Biochemist: Which surface does the binder cover on this Nudix hydrolase domain-containing protein from Sulfurimonas? The binder is a 69-residue minibinder, and these are the sequences.

Target: MDKFVVGFAFTEDGNSVLLIKKNRPEWQAGCLNGVGGKIEGGETPDQAMIRECLEETGLYLDWSCRGLMKGKNNDGAIFQCHIFYAHDNGIENFQQMEDEILNIYPTNLLWMREKVDNLRFLIPYGCHNDSKPFMTLTY

Starting binder: MSEEQEKQLKELREMLKEYLSEEQLDEFEESVRENGLKSSLKKLAKIFAKAPPEEFRARAEIIVSLAQQ

Structure prediction before any mutation:
């Protein structure tokens, strides 16, 4: 089973979000997604989320786990992805740490963007920093 | 190797010696020489992610500071 994390970091008012233009894996190439990656051996999901954020953005953020994605990949392999949210105006201080390009996007203009399909659910769910039910997506 | 680069590496080693083993320090310094500081911060992030929780913020802030240089 492959285990992943993905994180969506917003400004405190929820009006802007930090996203990465993916080069890989191939099915995401050219699409926007949150910061994230594979959970490595010996890590909790929380540790992996913080590590991926440091590696990709140079930021340390206080992540809250608010959801879980699970299902089967196109090749039949089972996956889980823990979904994290952060709200911190400090996201404007991100660094371009890797070859995949980071930017901050107005949340209300993302409909115009090439993005991983489930962001249409994940971003509206998390853009406000409020109490909300735990979200589960099954593919 | 310039004197400025060697001074930088010495300062990094002093900063990190309480967090990394001698082997990890050698490996990190080699990565900085070959790939530069920013590219090498991934190695620190992986090590620090496994640190005890009470130490995690301080170690992460080292990476944040170095990434901004």
């Amino acid at each position: 089973m492959d285990k992943f994390v993905v994180g969506f970091a917003f400004t405190e008012d929820g009006n802007s979000v930090l996203l990465i233009k993916k080069n890989r894996p191939e099915w995401q190439a050219g699409c926007l997604n949150g910061v994230g990656g594979k959970i490595e051996g010996g890590e909790t999901p929380d540790q992996a989320m913080i590590r991926e954020c440091l590696e990709e953005t140079g930021l340390y953020l206080d992540w809250s786990c608010r959801g879980l994605m699970k299902g089967k990949n196109n090749d039949g392999a089972i996956f889980q992805c823990h979904i994290f949210y952060a709200h911190d105006n400090g996201i404007e201080n991100f660094q371009q740490m890797e070859d995949e390009i980071l930017n901050i996007y107005p949340t209300n203009l993302l409909w115009m963007r090439e993005k991983v399909d489930n962001l249409r659910f994940l971003i509206p769910y998390g853009c406000h920093n409020d109490s909300k039910p735990f979200m589960t997506l099954t593919y | 190797m310039s004197e400025e680069q060697e001074k930088q590496l010495k300062e990094l080693r002093e900063m990190l010696k309480e967090y990394l083993s001698e082997e990890q320090l050698d490996e990190f310094e080699e990565s900085v020489r070959e790939n530069g500081l920013k590219s090498s911060l991934k190695k620190l992030a992986k090590i620090f992610a496994k640190a005890p929780p009470e130490e995690f913020r301080a170690r992460a802030e080292i990476i944040v500071s170095l990434a901004q240089q």

Structural biologist: It covers the target helix bearing Gln47, Ile50, Arg51, Leu54 and Glu55, plus loops carrying Glu40, Leu59, Tyr60, Met97 and Glu98. The binder meets this partly acidic, partly hydrophobic surface with its third and fourth helices. Every structure and binding outcome we discuss is computed, not measured.

Biochemist: The first candidate makes the binder mutation Lys38→Trp. What does that lysine touch?

Structural biologist: It lies against target Met97. With tryptophan, the binder is predicted to bind far worse and has no reliable placement. A rigid double ring may not fit where a flexible chain does. The start remains our working design.

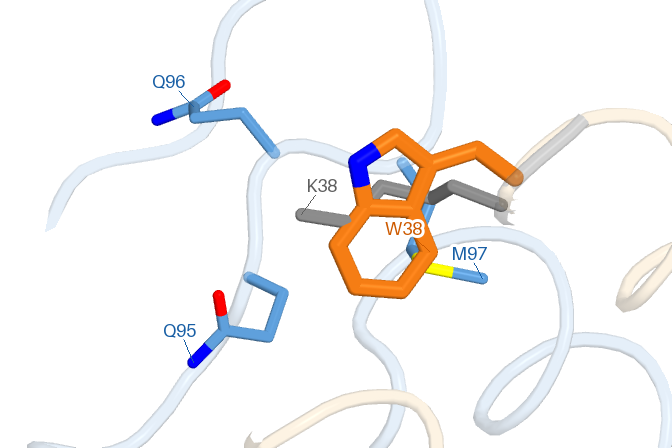
Binder Lys38→Trp near target Gln95, Gln96 and Met97, with the old side chain gray, the new one orange and target residues blue. Throughout, dashed lines are the polar contacts of just the one model drawn; the text follows the consensus of the predictions, so the two can differ.

Biochemist: What about Ala45→Glu, Lys46→Arg, Phe56→Asn and Arg57→Asn together?

Structural biologist: Ala45 grazes the target helix, Lys46 forms salt bridges with target Glu40 and Glu55, Phe56 rests on target Ile50, and Arg57 meets target Tyr60 and Asp62. This candidate comes out far behind in the prediction, without a dependable pose. Losing the aromatic ring or adding acid near target Glu55 could each hurt.

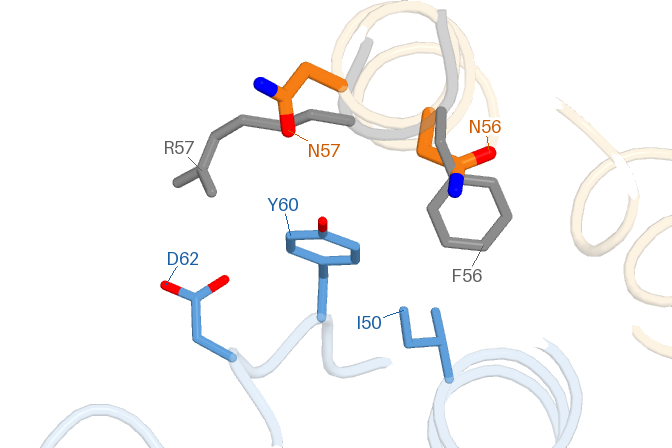
Arg57→Asn and Phe56→Asn, overlaid on the earlier pose, with target Ile50, Tyr60 and Asp62.

Biochemist: And Lys42→Arg with Arg57→Leu?

Structural biologist: Lys42 lies along target Glu55 and pairs with target Glu98, while Arg57 pairs with target Asp62. The candidate is predicted to bind much worse, and its placement is uncertain. Position 42 keeps its charge, so I suspect position 57, though neither mutation is isolated here.

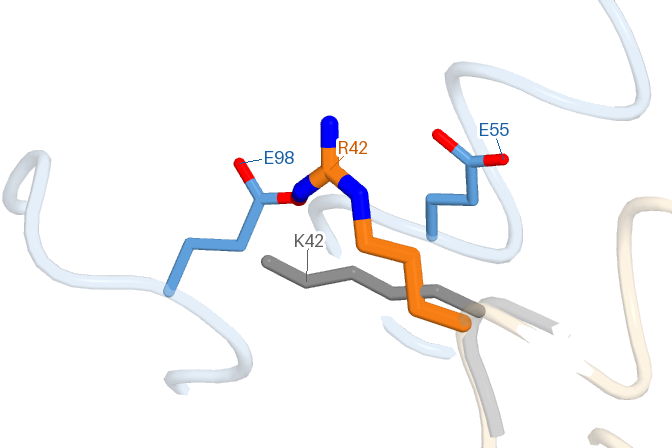
Lys42→Arg beside target Glu55 and Glu98.

Biochemist: How do Glu61→Gln and Gln68→Ala fare?

Structural biologist: Glu61 has no lasting contact, and Gln68 just brushes target Gln95. The pair comes out ahead in the prediction and enters the working design. Gln61 now skims target Tyr60, and Ala68 stays near Gln95. Binder Phe56 gains contact with target Arg51, and binder Arg57 trades its salt bridge for a hydrogen bond to Tyr60. Removing a negative charge near an acidic surface may help, but the mutations share the credit.

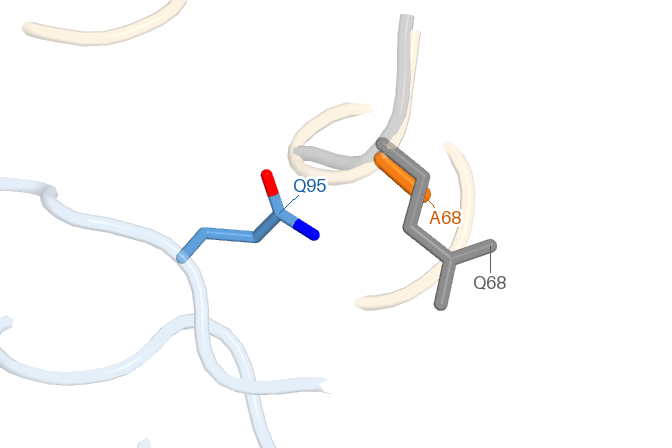
Gln68→Ala beside target Gln95.

Biochemist: What does Phe56→Lys do alone?

Structural biologist: The ring currently sits against target Gln47, Ile50, Arg51 and Leu54. The candidate is predicted to bind worse. The binder adopts another pose, with Lys56 against target Met97. Lysine probably cannot replace the ring's broad nonpolar face, particularly beside a positive arginine.

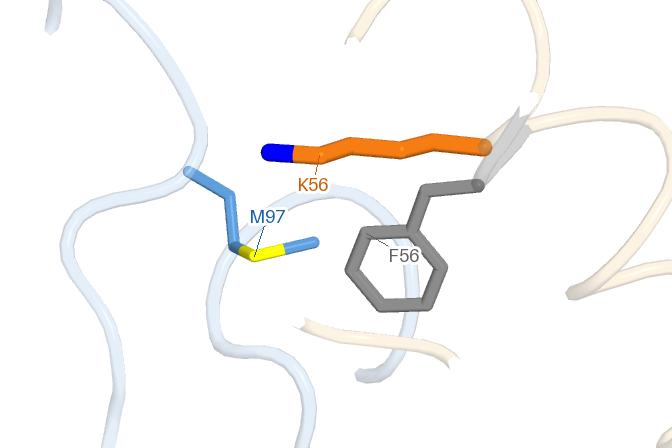
Phe56→Lys and target Met97, with the old binder overlaid on the new pose.

Biochemist: And Ala51→Leu, in the binder's loop between those helices?

Structural biologist: Ala51 hydrogen-bonds to target Gln47 through its backbone. Leucine comes out ahead in the prediction, so the working design takes it. The same bond persists and no contact is added, which leaves the gain unexplained. Leucine might steady the loop.

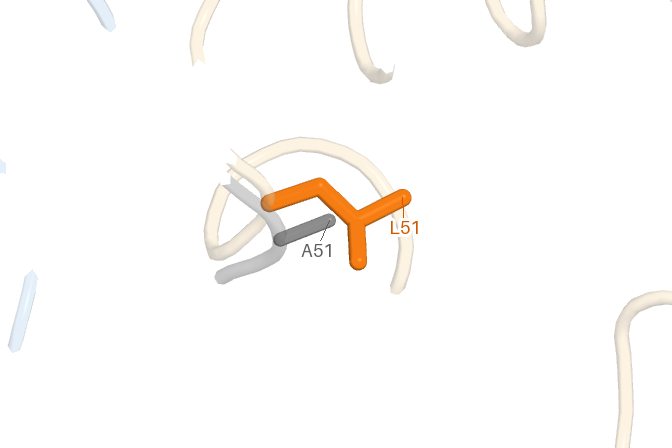
Ala51→Leu, with no target residue close enough to draw.

Biochemist: Suppose we combine Leu41→Ile, Ala60→Leu, Ile63→Gln and Val64→Asn.

Structural biologist: These form a nonpolar face: Leu41 on target Met97, Ala60 and Ile63 on target Leu54, and Ala60 and Val64 on target Tyr60, with Val64 also reaching target Leu59. The combination is predicted to bind far worse. The pose shifts, Ile41 moves onto Leu54, and Gln63 loses contact. Asn64 makes hydrogen bonds to target Gly58 and Gln95, but binder Lys42 and Lys46 lose their salt bridges to target Glu98 and Glu55, respectively. The new bonds seem poor compensation.

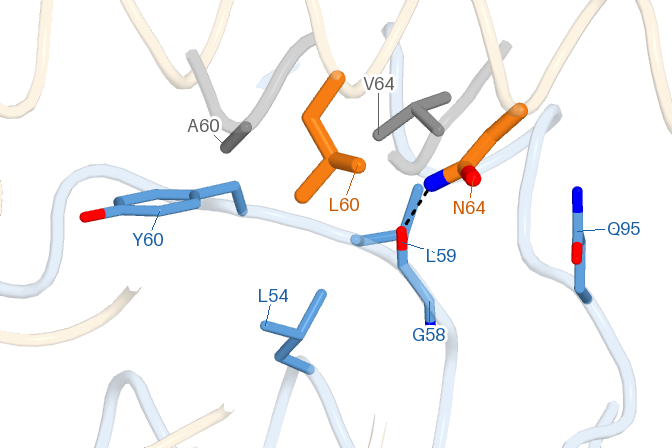
Val64→Asn and Ala60→Leu near target Leu54, Gly58, Leu59, Tyr60 and Gln95, with the old binder overlaid on the new pose.

Biochemist: What about Lys42→Leu, Leu51→Phe, Ala60→Val and Val64→Ile?

Structural biologist: Lys42 pairs with target Glu98, Leu51 bonds to target Gln47, and Ala60 and Val64 both touch target Tyr60. This set falls far behind in the prediction, with no trustworthy pose. It removes a charge partner and enlarges three side chains, so lost attraction and crowding are both plausible.

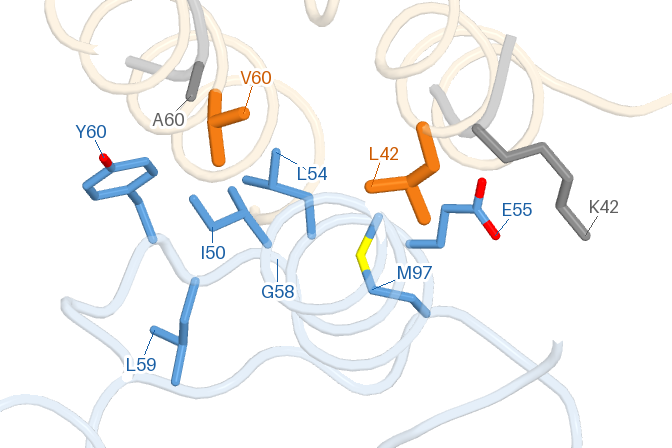
Lys42→Leu and Ala60→Val, overlaid on the earlier pose, with target residues including Leu54, Glu55 and Tyr60.

Biochemist: And Ala45→Ile alongside Phe56→Lys?

Structural biologist: Ala45 lightly touches target Arg51, Leu54 and Glu55, and Phe56 covers the adjoining part of that helix. Predicted binding is much worse, and the binder finds no convincing position. Lys56 was already unfavorable alone, and a branched residue at 45 may add crowding.

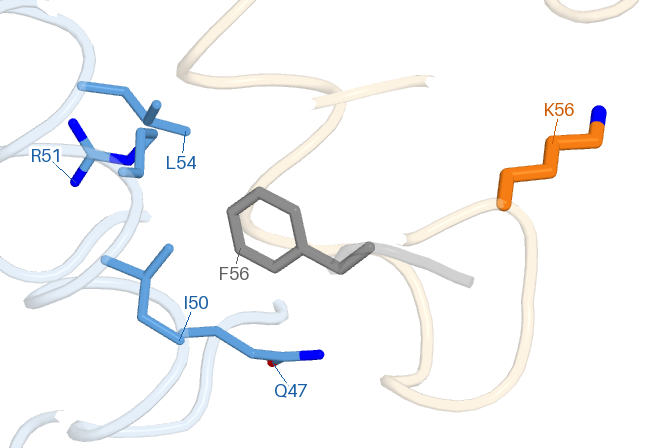
Phe56→Lys, overlaid on the earlier pose, with target Gln47, Ile50, Arg51 and Leu54.

Biochemist: What happens with Val64→Ala?

Structural biologist: Valine rests on target Leu59 and Tyr60. This candidate is predicted to bind better and becomes the working design. Alanine keeps both contacts. Binder Lys38 and Lys42 gain hydrogen bonds to the backbones of target Gln96 and Met97, respectively. Binder Leu41 leaves Met97, Arg57 stops leaning on Tyr60, and Ala60 leaves target Leu54. The smaller side chain probably lets the helices settle into a better fit.

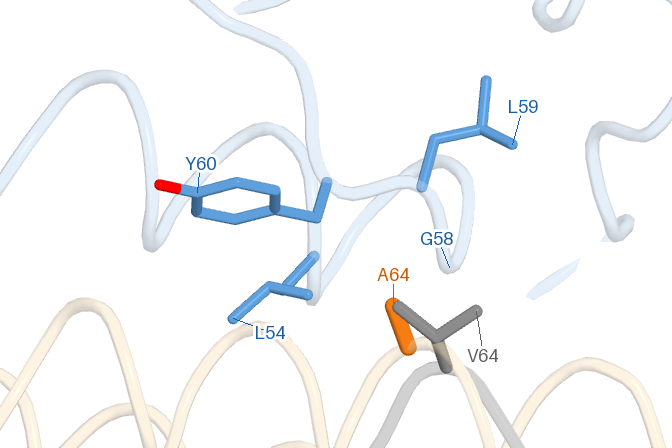
Val64→Ala among target Leu54, Gly58, Leu59 and Tyr60.

Biochemist: How about Lys42→Asn?

Structural biologist: That lysine now touches target Glu55, pairs with target Glu98 and bonds to the backbone of target Met97. Asparagine comes out far behind in the prediction, leaving the pose unresolved. Short and neutral, it cannot form the salt bridge and probably cannot reach that backbone.

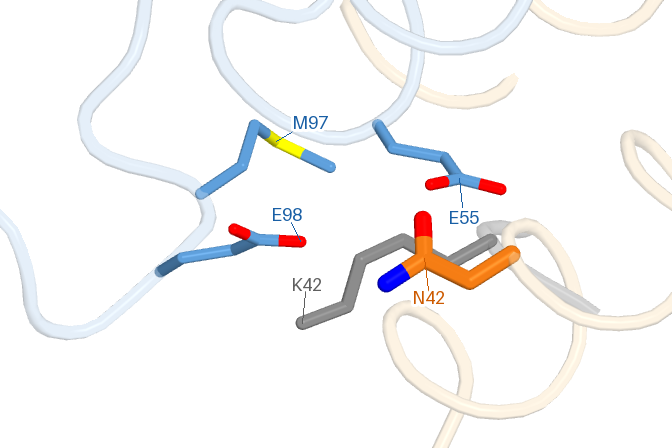
Lys42→Asn near target Glu55, Met97 and Glu98.

Biochemist: And Phe56→Tyr with Ile63→Asn?

Structural biologist: Phe56 lies on target Gln47, Ile50 and Arg51, and Ile63 on target Leu54. Together the mutations are predicted to bind far worse, with no reliable arrangement. Both add polar groups that may be costly to bury, and either could be responsible.

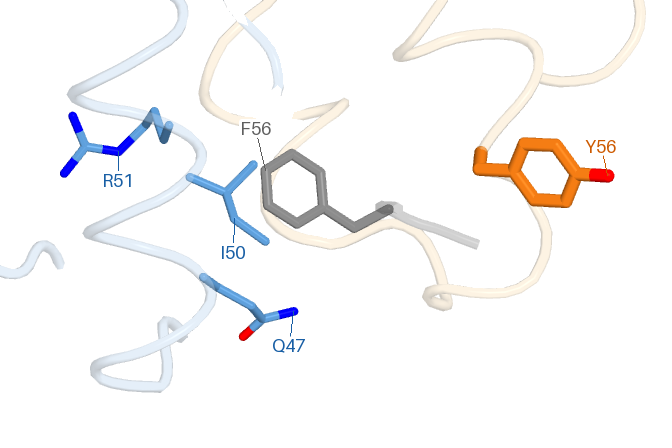
Phe56→Tyr, overlaid on the earlier pose, with target Gln47, Ile50 and Arg51.

Biochemist: What of Lys46→Arg with Phe56→Trp?

Structural biologist: Lys46 bridges target Glu40 and Glu55, close to the like-charged target Arg51, which Phe56 also touches. The candidate lands far behind in the prediction. Yet Arg46 keeps the salt bridges, and Trp56 adds contact with target Leu54 and a hydrogen bond to the backbone of target Gln47. Binder Ala45 does lose Leu54, so extra bulk may disturb the fit, but the contacts hardly explain so large a drop.

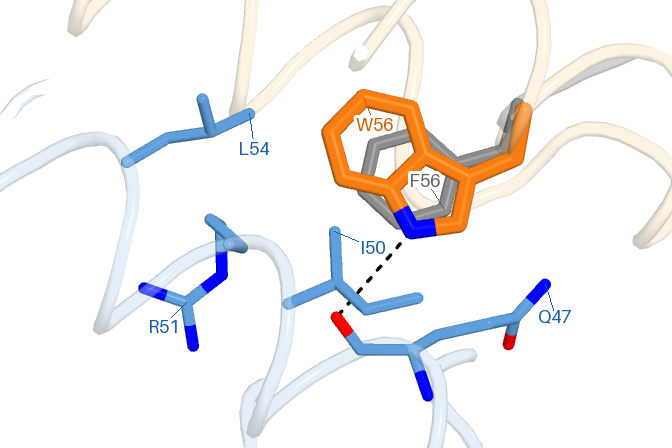
Phe56→Trp against target Gln47, Ile50, Arg51 and Leu54.

Biochemist: What comes of Leu12→Ala, Glu14→Lys, Lys17→Ser and Ala58→Pro?

Structural biologist: The first three sit in the binder's first helix and Ala58 in its fourth, none in steady contact with the target. The group is predicted to bind better and joins the working design. The new residues make no steady contact either, although binder Pro53 now meets target Gln47. Any benefit is presumably indirect and cannot be assigned to one mutation.

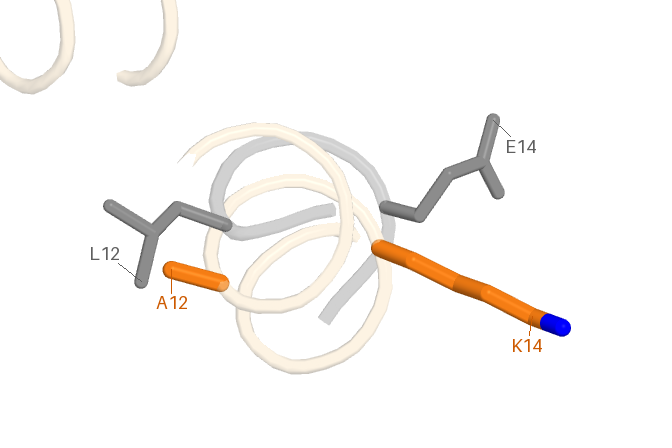
Leu12→Ala and Glu14→Lys, with no target residue close enough to draw.

Biochemist: And Lys42→Arg by itself?

Structural biologist: Lysine still engages target Glu55, Met97 and Glu98. Arginine comes out about level in the prediction, so lysine stays. Every contact is retained, suggesting that length and positive charge are what matter. That also casts suspicion on Arg57→Leu in the earlier pairing, though the background has since changed.

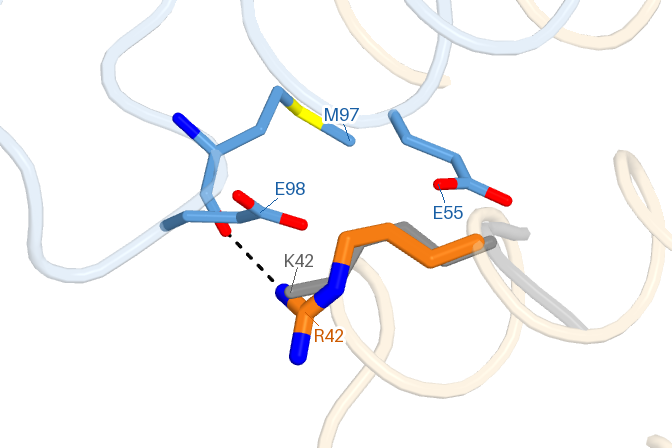
Lys42→Arg near target Glu55, Met97 and Glu98.

Biochemist: How do Lys42→Asp, Lys46→Arg, Ile63→Thr and Ala64→Glu do together?

Structural biologist: The lysines pair with the target's glutamates, while Ile63 and Ala64 cover target Leu54, Leu59 and Tyr60. This candidate is predicted to bind far worse and has no credible pose. Asp42 would face like charges, and Glu64 would put a charge in a nonpolar spot, though their effects are not separated.

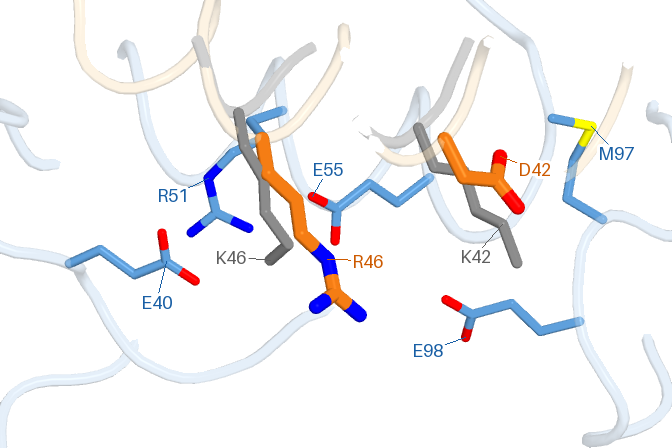
Lys46→Arg and Lys42→Asp, overlaid on the earlier pose, with target Glu40, Arg51, Glu55, Met97 and Glu98.

Biochemist: What about Ala64→Ile?

Structural biologist: Alanine sits against target Leu59 and Tyr60. Isoleucine comes out far behind in the prediction, and the placement becomes unreliable. With alanine also ahead of valine, space here appears tight.

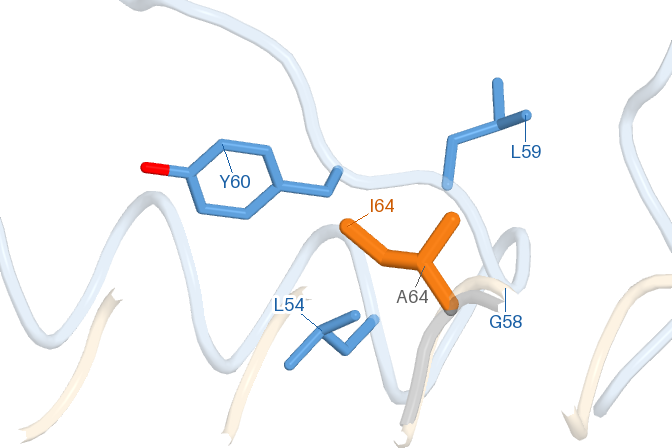
Ala64→Ile, overlaid on the earlier pose, with target Leu54, Gly58, Leu59 and Tyr60.

Biochemist: And Leu51→Phe?

Structural biologist: Leu51 contributes its backbone bond to target Gln47. With phenylalanine, the binder is predicted to bind worse. That bond survives, so the contacts offer no reason. Leucine may suit the loop better than either a methyl group or a ring.

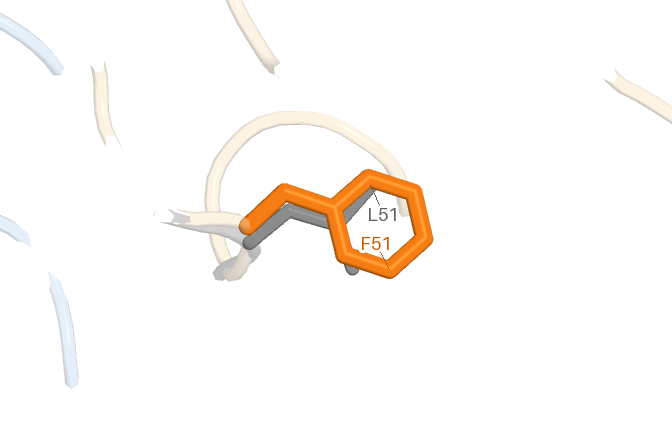
Leu51→Phe, with no target residue close enough to draw.

Biochemist: What about Leu41→Met, Ala49→Gly, Phe56→Pro and Gln61→Ala?

Structural biologist: Leu41 has no regular contact now. Ala49 touches target Glu43 and Arg51 and bonds to target Gln47 through its backbone, Phe56 lies on the target helix, and Gln61 rests on target Tyr60. The set falls far behind in the prediction, without a settled pose. Glycine and proline could weaken the helices, besides removing contact surface.

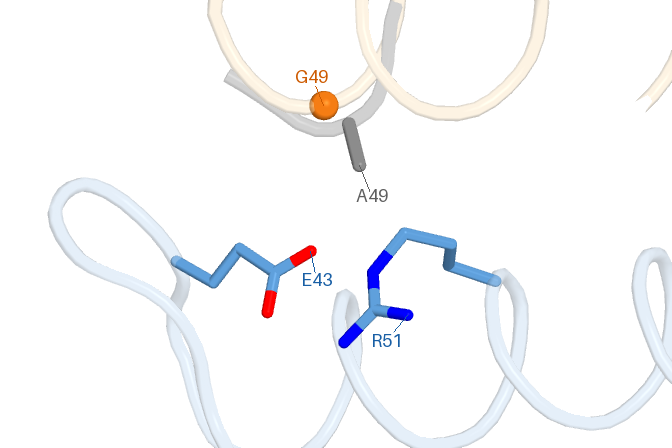
Ala49→Gly, overlaid on the earlier pose, with target Glu43 and Arg51.

Biochemist: Which design is best overall?

Structural biologist: The working design, carrying Leu12→Ala, Glu14→Lys, Lys17→Ser, Ala51→Leu, Ala58→Pro, Glu61→Gln, Val64→Ala and Gln68→Ala. It is predicted to bind far better than the start, with a confidently modelled interface.

Final binder: MSEEQEKQLKEARKMLSEYLSEEQLDEFEESVRENGLKSSLKKLAKIFAKLPPEEFRPRAQIIASLAAQ

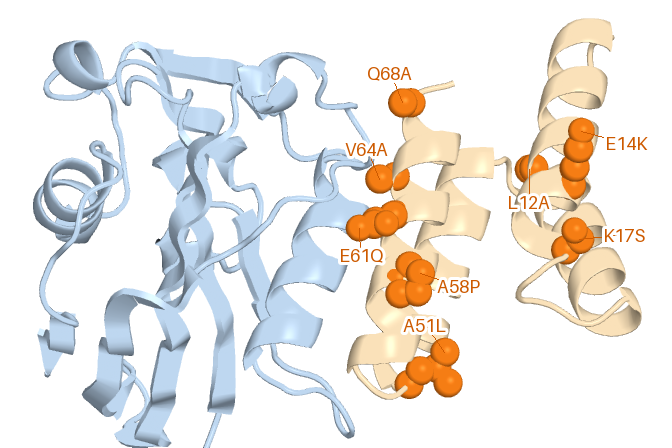
The final complex, with the target pale blue, the binder pale orange and side chains that differ from the start as orange spheres.

Biochemist: So what does this target want from a binder?

Structural biologist: The predictions favor long, positive side chains facing its glutamates: lysine or arginine at binder position 42 for target Glu98, and lysine at 46 for target Glu40 and Glu55, although 46 is never varied alone. Binder Lys38 suits the target loop at Gln96 and Met97.

On the target helix, they favor binder Phe56 over Ile50 and Arg51, with binder Ala45 and Ile63 against Leu54, the latter two judged only from combined mutations. Binder position 64 does best with a small alanine against target Leu59 and Tyr60, and leucine is preferred at 51, whose backbone bonds to target Gln47.

The predictions argue against tryptophan at 38, a short neutral residue at 42, lysine at 56 and branched bulk at 64. Polar replacements along the nonpolar face also fare poorly in combination, even when they add hydrogen bonds.